# Mutating a minibinder against an iron-sulfur cluster assembly protein

The target is the iron-sulfur cluster assembly accessory protein from a Chloroflexota bacterium.

Target sequence: MPLIFTERARAALKRLLDETEHEPGQVIRMRSDVHGHYHLVLGARQEDDQAVEHEGEVVLVIKASVGAHLAEHLRGAELDILETAEGPVLDVPKVQEGR

Starting binder sequence: SKEPVELKVEDGRPKAASFDDGLFIVIVEKNGRDYVVTYDLDRNKVSEEAFPPDERVLFRPVRSDRKPPYSAYVEDGVVYVRELN

Structure prediction before any mutation:
């Protein structure tokens, strides 16, 4: 099952990439840490990454195993950008501890 | 309480901070790399993990908690945490 972002989220990722000084070949990459938190980083696409596109352009990549794990928990639910008092955030549901 | 409290970072320069899923999360730069450093509710360090040297953390939060009980931020090189509500 693919990892699904809303159009609003894909557009926001495009703007983030465009607003960020980066070298050719750098993309936004979503990483997980040892506690299962996610981070957006600027980095190079890796061989085993899956890509998220907006209007034919890659706007985010994620290691395929991490993306598959997240997609399993989301069960087709879409990832979205939510507005908060501190600005926009990418809302990613928690991974259940009992997995 | 709504008054912020300092979370002391022992090493490196804090760049960003947040709270998610029971942990304070601080992005720290040291030695030309970004690190994710986590702290529990008593502000004790729980973990530290280096990102690859060719990756830079973007300061757009990714969160799982829609109504977090705490916030964290960096102001003038200092990490503050605050209980919300």
């Amino acid at each position: 099952m693919p990892l699904i972002f809303t159009e609003r989220a894909r557009a926001a990722l495009k703007r983030l990439l465009d607003e960020t000084e980066h070298e050719p070949g750098q993309v936004i990459r979503m990483r997980s840490d040892v506690h299962g938190h996610y981070h957006l980083v600027l980095g190079a696409r890796q061989e085993d990454d899956q890509a998220v596109e907006h209007e034919g352009e890659v706007v985010l990549v994620i290691k395929a195993s991490v993306g598959a794990h997240l997609a399993e928990h989301l069960r087709g639910a879409e990832l979205d950008i939510l507005e908060t008092a501190e600005g926009p955030v990418l809302d990613v549901p928690k991974v259940q501890e009992g997995r | 309480s709504k008054e912020p409290v300092e979370l002391k970072v022992e090493d490196g320069r804090p760049k960003a901070a947040s709270f998610d899923d029971g942990l304070f999360i601080v992005i720290v730069e040291k030695n030309g790399r970004d690190y994710v450093v986590t702290y529990d509710l008593d502000r004790n360090k729980v973990s530290e993990e280096a990102f690859p040297p060719d990756e830079r953390v973007l300061f757009r939060p990714v969160r799982s908690d829609r109504k977090p009980p705490y916030s964290a931020y960096v102001e003038d090189g200092v990490v503050y945490v605050r209980e919300l509500n």

All structures and binding effects here come from computation, not from experiment.

1. What happens when the starting design takes V57I, L58F and R63Y? Prediction: The mutant comes out behind and is dropped. In a binder loop, Leu58 nestles against target Leu16, Ile28, Val41 and Leu42. The bulkier Phe58 keeps these neighbors and a backbone hydrogen bond to target Leu40, and also reaches Thr20. Binder Ile57 stays peripheral, while Tyr63 adds contact with target Val89. Elsewhere, binder Pro52 loses target Arg31, and Glu49 approaches the target's like-charged Asp33. No single cause stands out.

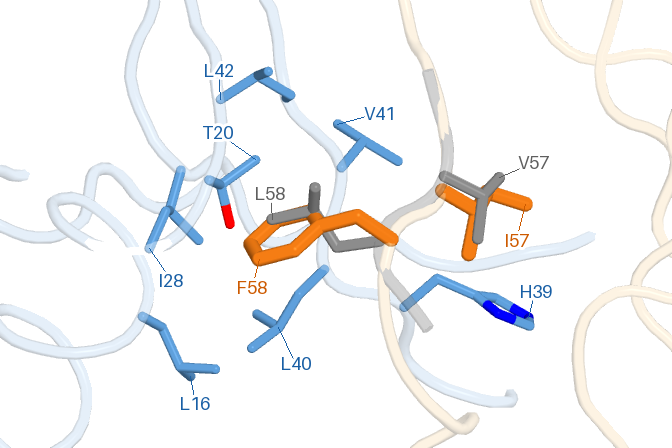
L58F and V57I near target Leu16, Ile28, Leu40 and Val41, with old side chains in gray, new ones in orange and target residues in blue. Each close-up shows one of several predicted models, with close polar atoms joined by dashes; the description keeps to bonds found in a majority of the models.

2. How do D20F, F51Y and P61T fare together? Prediction: The modelled interface deteriorates sharply, so the starting design stays. Phe20 still meets target His37 but lacks the backbone hydrogen bond that Asp20 makes to it. In the binder's loops, Tyr51 adds contact with target Arg31, and Thr61 hydrogen-bonds to the backbone of target Tyr38. Meanwhile, binder Val36 loses target His39, and Glu49 loses target Asp33. Removing a rigid proline may rearrange the loop, though its effect is not isolated.

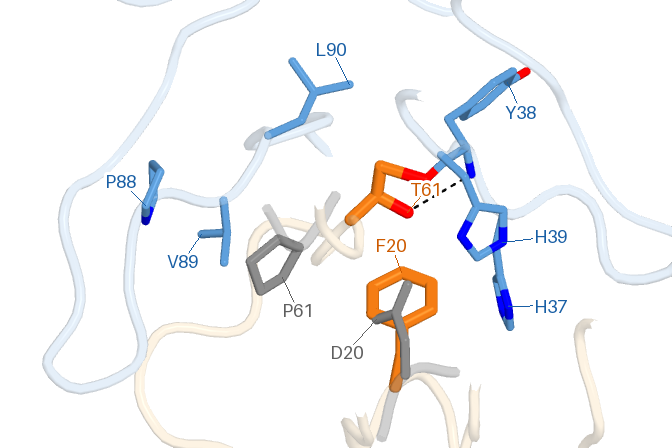
P61T and D20F near target His37, Tyr38, His39 and Leu90.

3. What does R60M do on its own? Prediction: This mutation is computed to be favorable, and the mutant becomes the best design so far. Arg60, in a binder loop, has no lasting contact with the target, whereas Met60 settles among target Leu16, Leu40, Ile81 and Pro88. These residues form a nonpolar patch. A flexible, hydrophobic methionine can probably cover it without the cost of pulling a charged group out of water.

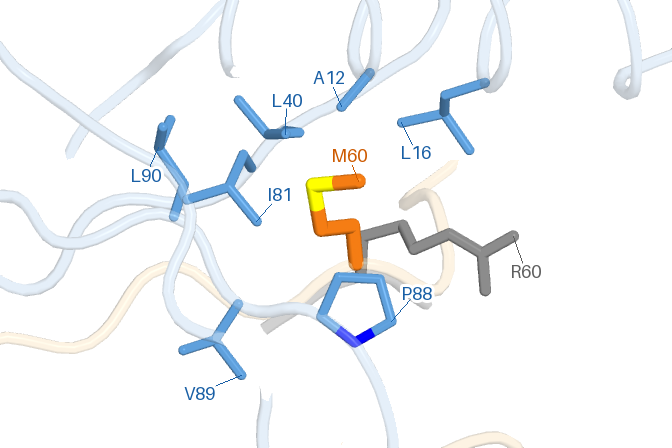
R60M with target Leu16, Leu40, Ile81 and Pro88.

4. With Met60 in place, what follows from L23Q, D42S and Y73F? Prediction: The calculation shows little difference, and the mutations are not kept. On the binder's second strand, Leu23 leans against target His35 and His37, while the amide of Gln23 hydrogen-bonds to His37 instead. Binder Asp20 loses its hold on that histidine, so the gain and loss may cancel. Binder positions 42 and 73 do not engage the target before or after.

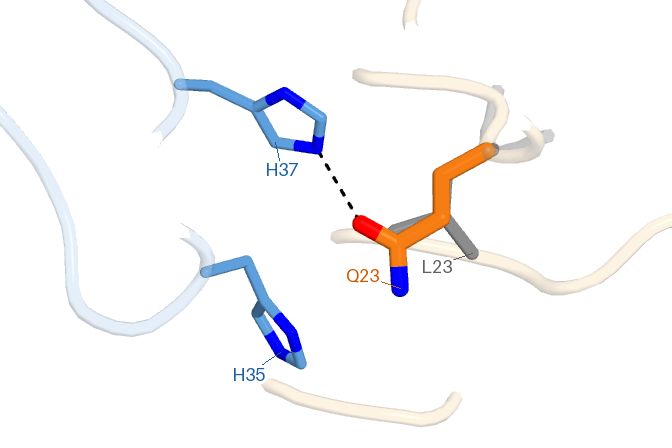
L23Q beside target His35 and His37.

5. Does lengthening an acidic side chain through D21E matter? Prediction: The mutant comes out about level with the best design so far and is set aside. The binder's loop residue Asp21 forms a salt bridge with target Lys94, whereas Glu21 only grazes Lys94 and His37. Losing the bridge at so little cost suggests that it contributes little, as is common for charge pairs exposed to water.

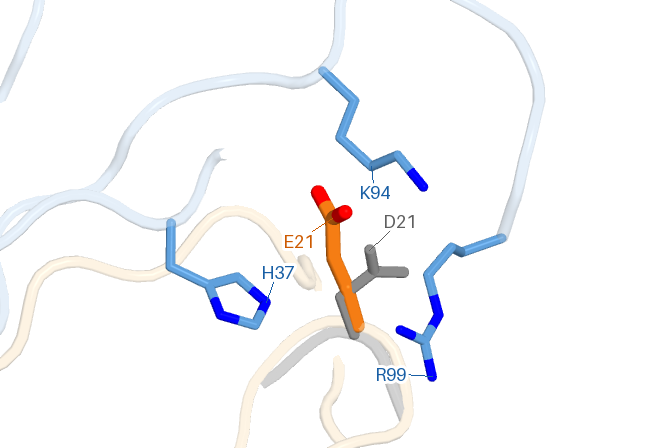
D21E with target His37, Lys94 and Arg99.

6. What is the effect of I25V, M60P and P61V? Prediction: The combination is strongly disfavored by the calculation and is discarded. Pro60 gives up the nonpolar patch that Met60 occupies. Val61 loses the contact of Pro61 with target Val89 and its backbone hydrogen bond to Leu90, and the shorter Val25 only brushes target His37. Binder Val62 and Arg63 also lose contacts with target Val92. This stretch of loop appears to slip out of place, although the blame cannot be divided among the mutations.

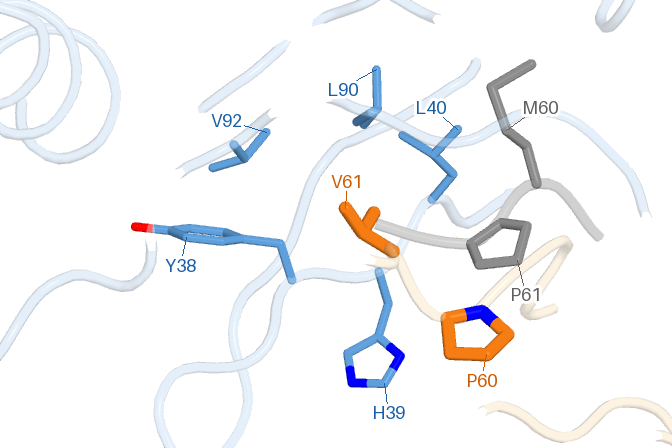
M60P and P61V near target Tyr38, His39, Leu40 and Leu90, with the old binder superimposed on the new pose.

7. How does the binder respond to D20L, E55K, L58K and R66V? Prediction: It underperforms by a wide margin in silico, and nothing is carried forward. The mutant cannot be placed reliably on the target, so only the old contacts offer clues. Binder Glu55 pairs with target Arg29 and Arg31, which a lysine would be expected to repel, and Leu58 lies among hydrophobic residues ill suited to a charge. Val66 cannot replace the salt bridge from Arg66 to target Asp91, and D20L alters a neighbor of target His37.

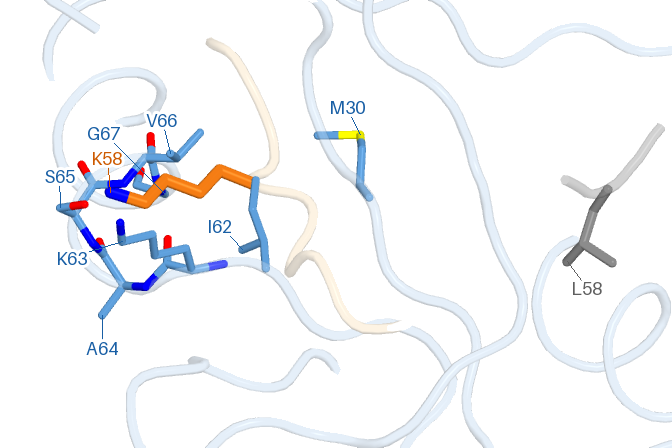
L58K with the mutant overlaid on the earlier design's pose, showing target Met30 and Ile62 through Gly67.

8. What comes of combining D20P, P52S and V62R? Prediction: The mutant finishes far behind and is not retained. In the binder loop, Val62 fits among target Tyr38, His39, Leu40, Leu90 and Val92, of which Arg62 keeps only Val92. A long, charged side chain plausibly fits this largely nonpolar site poorly. The other mutations may contribute too: Ser52 retains little of the contact between Pro52 and target Arg31, and Pro20 lacks the backbone hydrogen bond to target His37. Binder Met60 also parts from target Leu16.

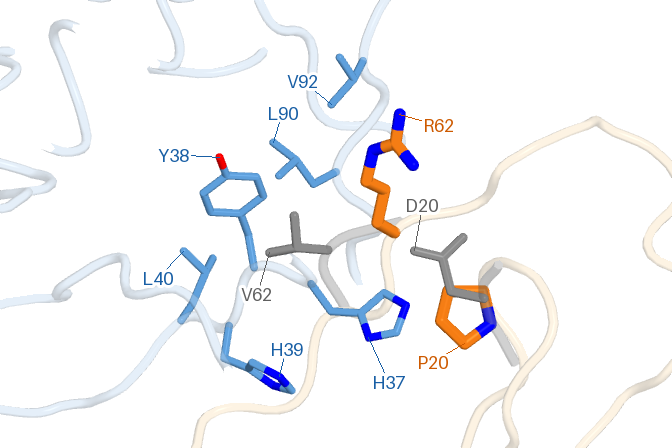
V62R and D20P with target His37, Tyr38, Leu40, Leu90 and Val92.

9. What does R66F do by itself? Prediction: The modelled interface is about as good as before, and Arg66 stays. This binder loop residue forms a salt bridge with target Asp91, while the uncharged Phe66 finds no stable partner. A new bridge appears between binder Asp65 and target Lys94. Either it compensates, or the original bridge matters little.

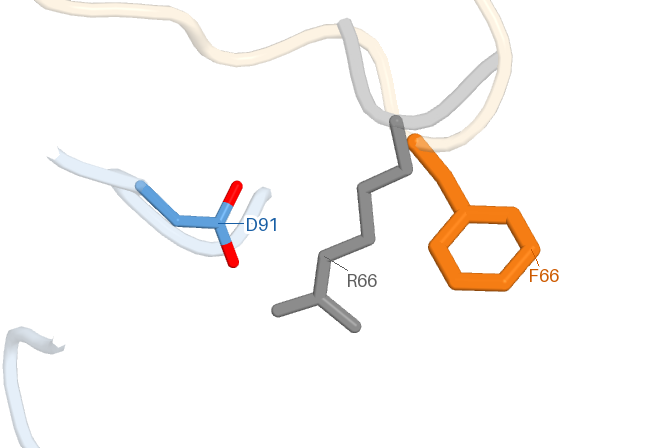
R66F and target Asp91.

10. Where do E49S, R56F, L58E and R66N leave the design? Prediction: They are computed to be highly unfavorable and are dropped. No dependable bound arrangement emerges. Before mutation, binder Glu49 and Arg56 hydrogen-bond to the target backbone at Val34 and Glu21, respectively, and Arg66 pairs with target Asp91. As in mutant 7, a charge replaces the binder's hydrophobic Leu58, this time a negative one. The cost of burying it is a likely contributor, but the accompanying mutations prevent a firm assignment.

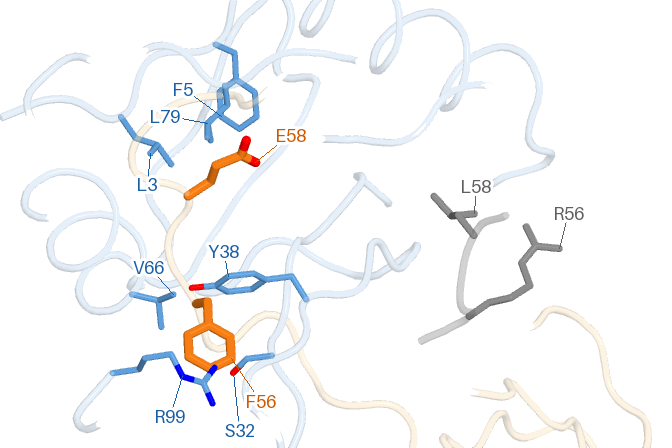
L58E and R56F with the mutant overlaid on the earlier design's pose, showing target Leu3, Phe5, Tyr38 and Leu79.

11. How do L23Q, F59P and Y73F perform as a set? Prediction: The mutant comes out ahead and becomes the best design so far, carrying all three mutations forward. Gln23 again hydrogen-bonds to target His37 as binder Asp20 lets go, and binder positions 59 and 73 make no persistent target contact. Mutant 4 shares L23Q and Y73F without a gain, which points toward F59P, although that mutant also carries D42S. Proline may stiffen the binder loop between Leu58 and Met60, but the contacts alone do not explain the result.

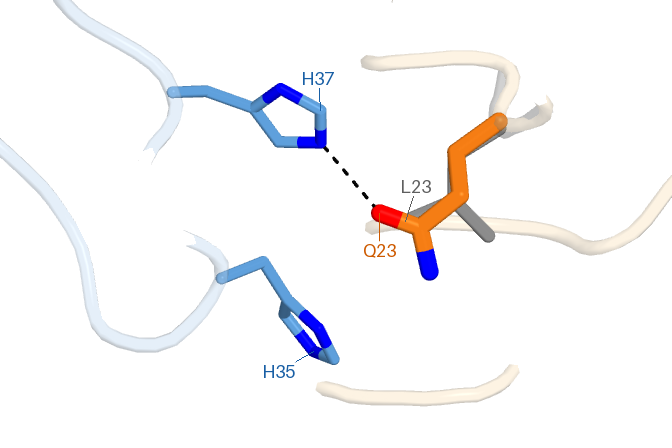
L23Q with target His35 and His37.

12. Does K67N alter this new design? Prediction: It is essentially neutral in the calculation and is not adopted. Neither lysine nor asparagine at this binder loop position holds on to the target, which fits the small effect of removing the charge. The neighboring Arg66 gains contact with target Asp91, without evident benefit.

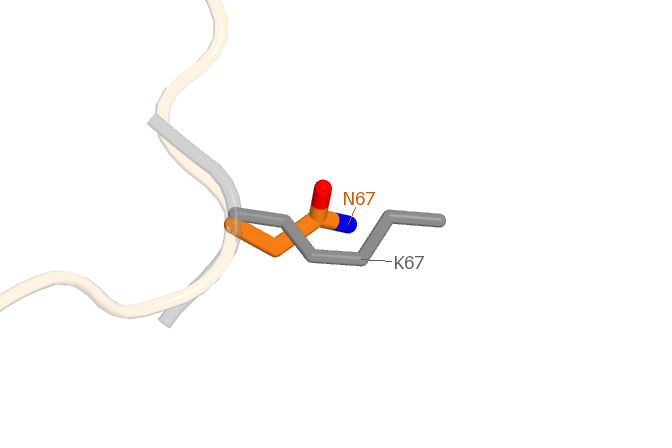
K67N, with no target residue near enough to draw.

13. What does an extra methyl group from S71T do? Prediction: The mutant roughly ties with the best design so far, so Ser71 remains. On the binder's fifth strand, serine only skims target Glu86, while threonine rests against it. Placing a little more bulk beside a charged side chain probably offers little hydrophobic gain.

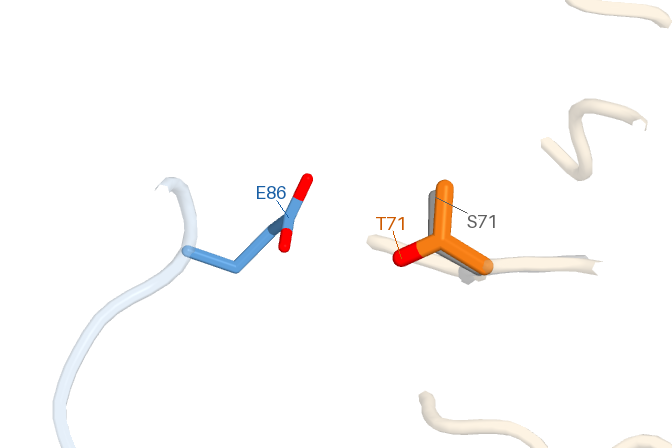
S71T beside target Glu86.

14. What happens with D20Q, R56M and R63V? Prediction: Performance in silico hardly changes, and the mutations are left out. Met56 preserves the backbone hydrogen bond to target Leu42, and Val63 preserves those to target Leu90 and Val92. Main-chain bonds do not require arginine, which may explain the tolerance at these loop positions. Gln20 moves against target His37, and binder Asp21 takes over from Gln23 in hydrogen-bonding to it.

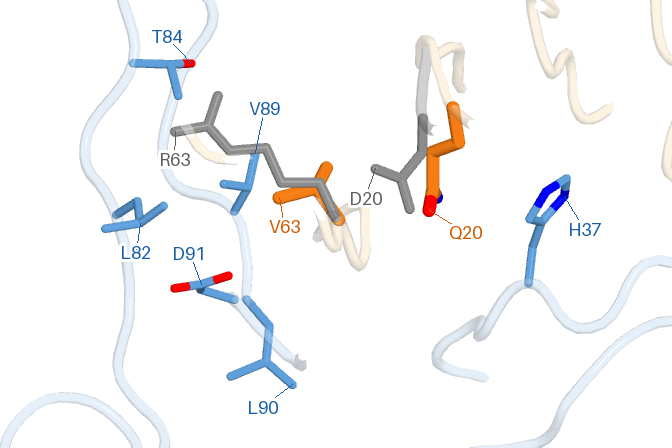
R63V and D20Q with target His37, Val89, Leu90 and Asp91.

15. How does a branched side chain compare in M60L? Prediction: The calculation has no clear preference, and Met60 is kept. Binder Leu60 touches the same target residues as methionine: Leu16, Leu40, Ile81, Pro88 and Val89. Taken with the arginine and proline results, this suggests that the site suits a nonpolar side chain long enough to reach it, with some latitude in shape.

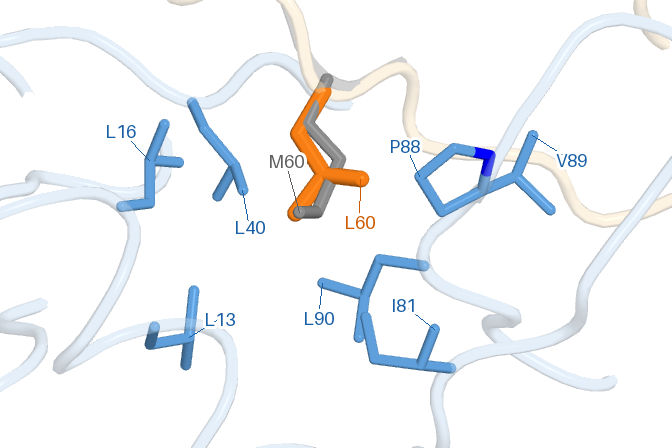
M60L among target Leu16, Leu40, Ile81, Pro88 and Val89.

16. What results from V36R, E55Y and L58K? Prediction: The mutant is heavily disfavored by the calculation and is rejected. Its position on the target is uncertain, so the new contacts are unknown. Arg36 replaces a small strand residue lying against target His39, and Tyr55 lacks the charge to pair with target Arg29 and Arg31. Lys58 again puts a charge where leucine meets a hydrophobic surface. That feature is shared with mutants 7 and 10, making it a leading suspect, though it is not tested alone.

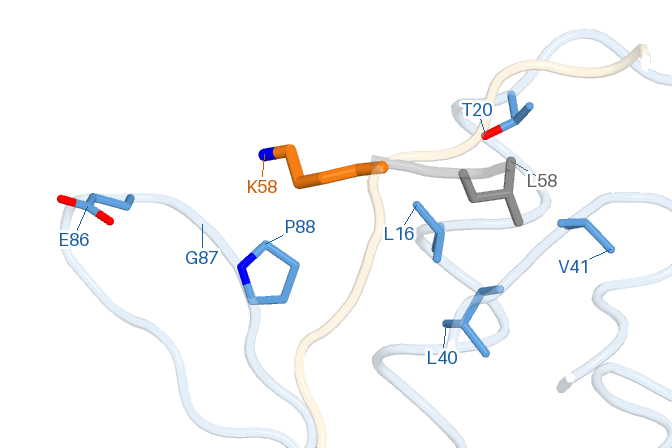
L58K with target Leu16, Thr20, Leu40 and Val41.

17. What do K2G, A16L, Y39F and K67N do together? Prediction: The modelled interface improves, and all four mutations enter the best design so far. Binder positions 2 and 67 lie in loops, and 16 and 39 in strands; none engages the target consistently before or after. The only added contact is between binder Phe73 and target Glu86, which hardly explains the gain. K67N alone is neutral in mutant 12, and the more hydrophobic strand residues might act through the binder's own fold.

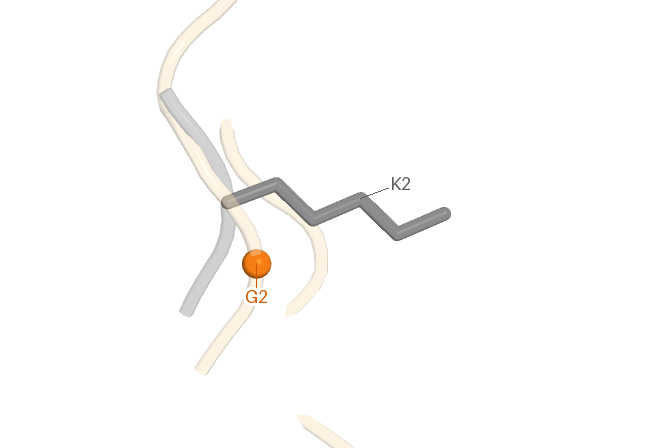
K2G, with no target residue within drawing distance.

18. How do D21L, I25V and R82K affect the design? Prediction: The computed result is about even, and the mutations are not taken up. Leu21 trades the salt bridge with target Lys94 for contact with Gly36 and His37. Val25 still reaches target His37, while Lys82 loses only a glancing contact with target Glu86. Binder Glu49 also releases target Asp33 and Val34. New nonpolar contact may offset the polar losses.

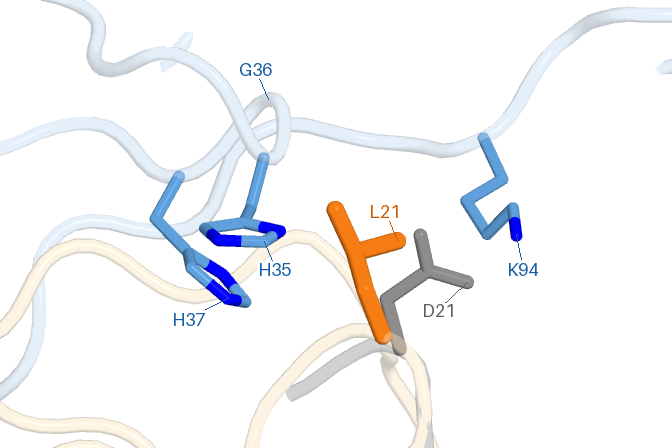
D21L with target His35, Gly36, His37 and Lys94.

The best design overall is mutant 17, which comes out far ahead of the starting design in the prediction. It carries K2G, A16L, L23Q, Y39F, F59P, M60 from R60M, K67N and Y73F, and its interface is modelled with confidence.

Final binder sequence: SGEPVELKVEDGRPKLASFDDGQFIVIVEKNGRDYVVTFDLDRNKVSEEAFPPDERVLPMPVRSDRNPPYSAFVEDGVVYVRELN

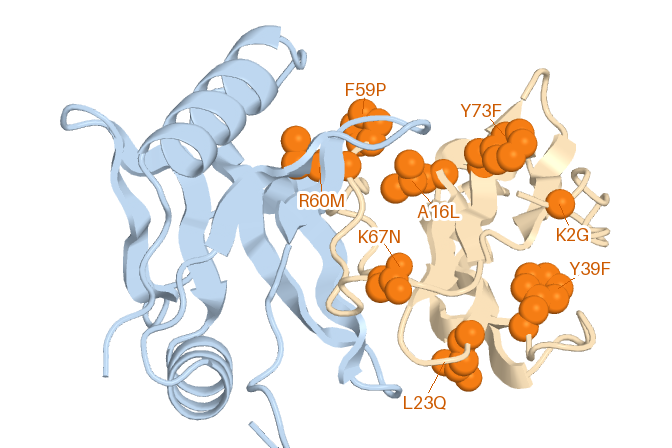
The whole final complex, with the target in pale blue, the binder in pale orange and side chains that differ from the start as orange spheres.

Against this target, the predictions favor a binder loop that combines hydrophobic side chains with backbone hydrogen bonds. Leu58 covers the target surface around Leu16, Ile28 and Leu42. Methionine or leucine at position 60 fills the patch around target Leu40, Ile81 and Pro88, the clearest single gain. A compact Val62 sits among target Tyr38, Leu90 and Val92. The binder backbone at positions 56, 58, 61 and 63 bonds to the target's strands and adjoining Val92, and prolines at 59 and 61 may help hold that shape.

Around this core, the favored design places acidic Glu55 by target Arg29 and Arg31, aromatic Phe51 against target His39 and Val41, and polar Ser47 and Gln23 by target His35 and His37. The salt bridges from binder positions 21 and 66 each appear dispensable. The predictions disfavor mutants with a charge at 58 or 62, a proline at 60, or a replacement for Glu55 or Pro61, though each of these warnings rests on mutations made in combination.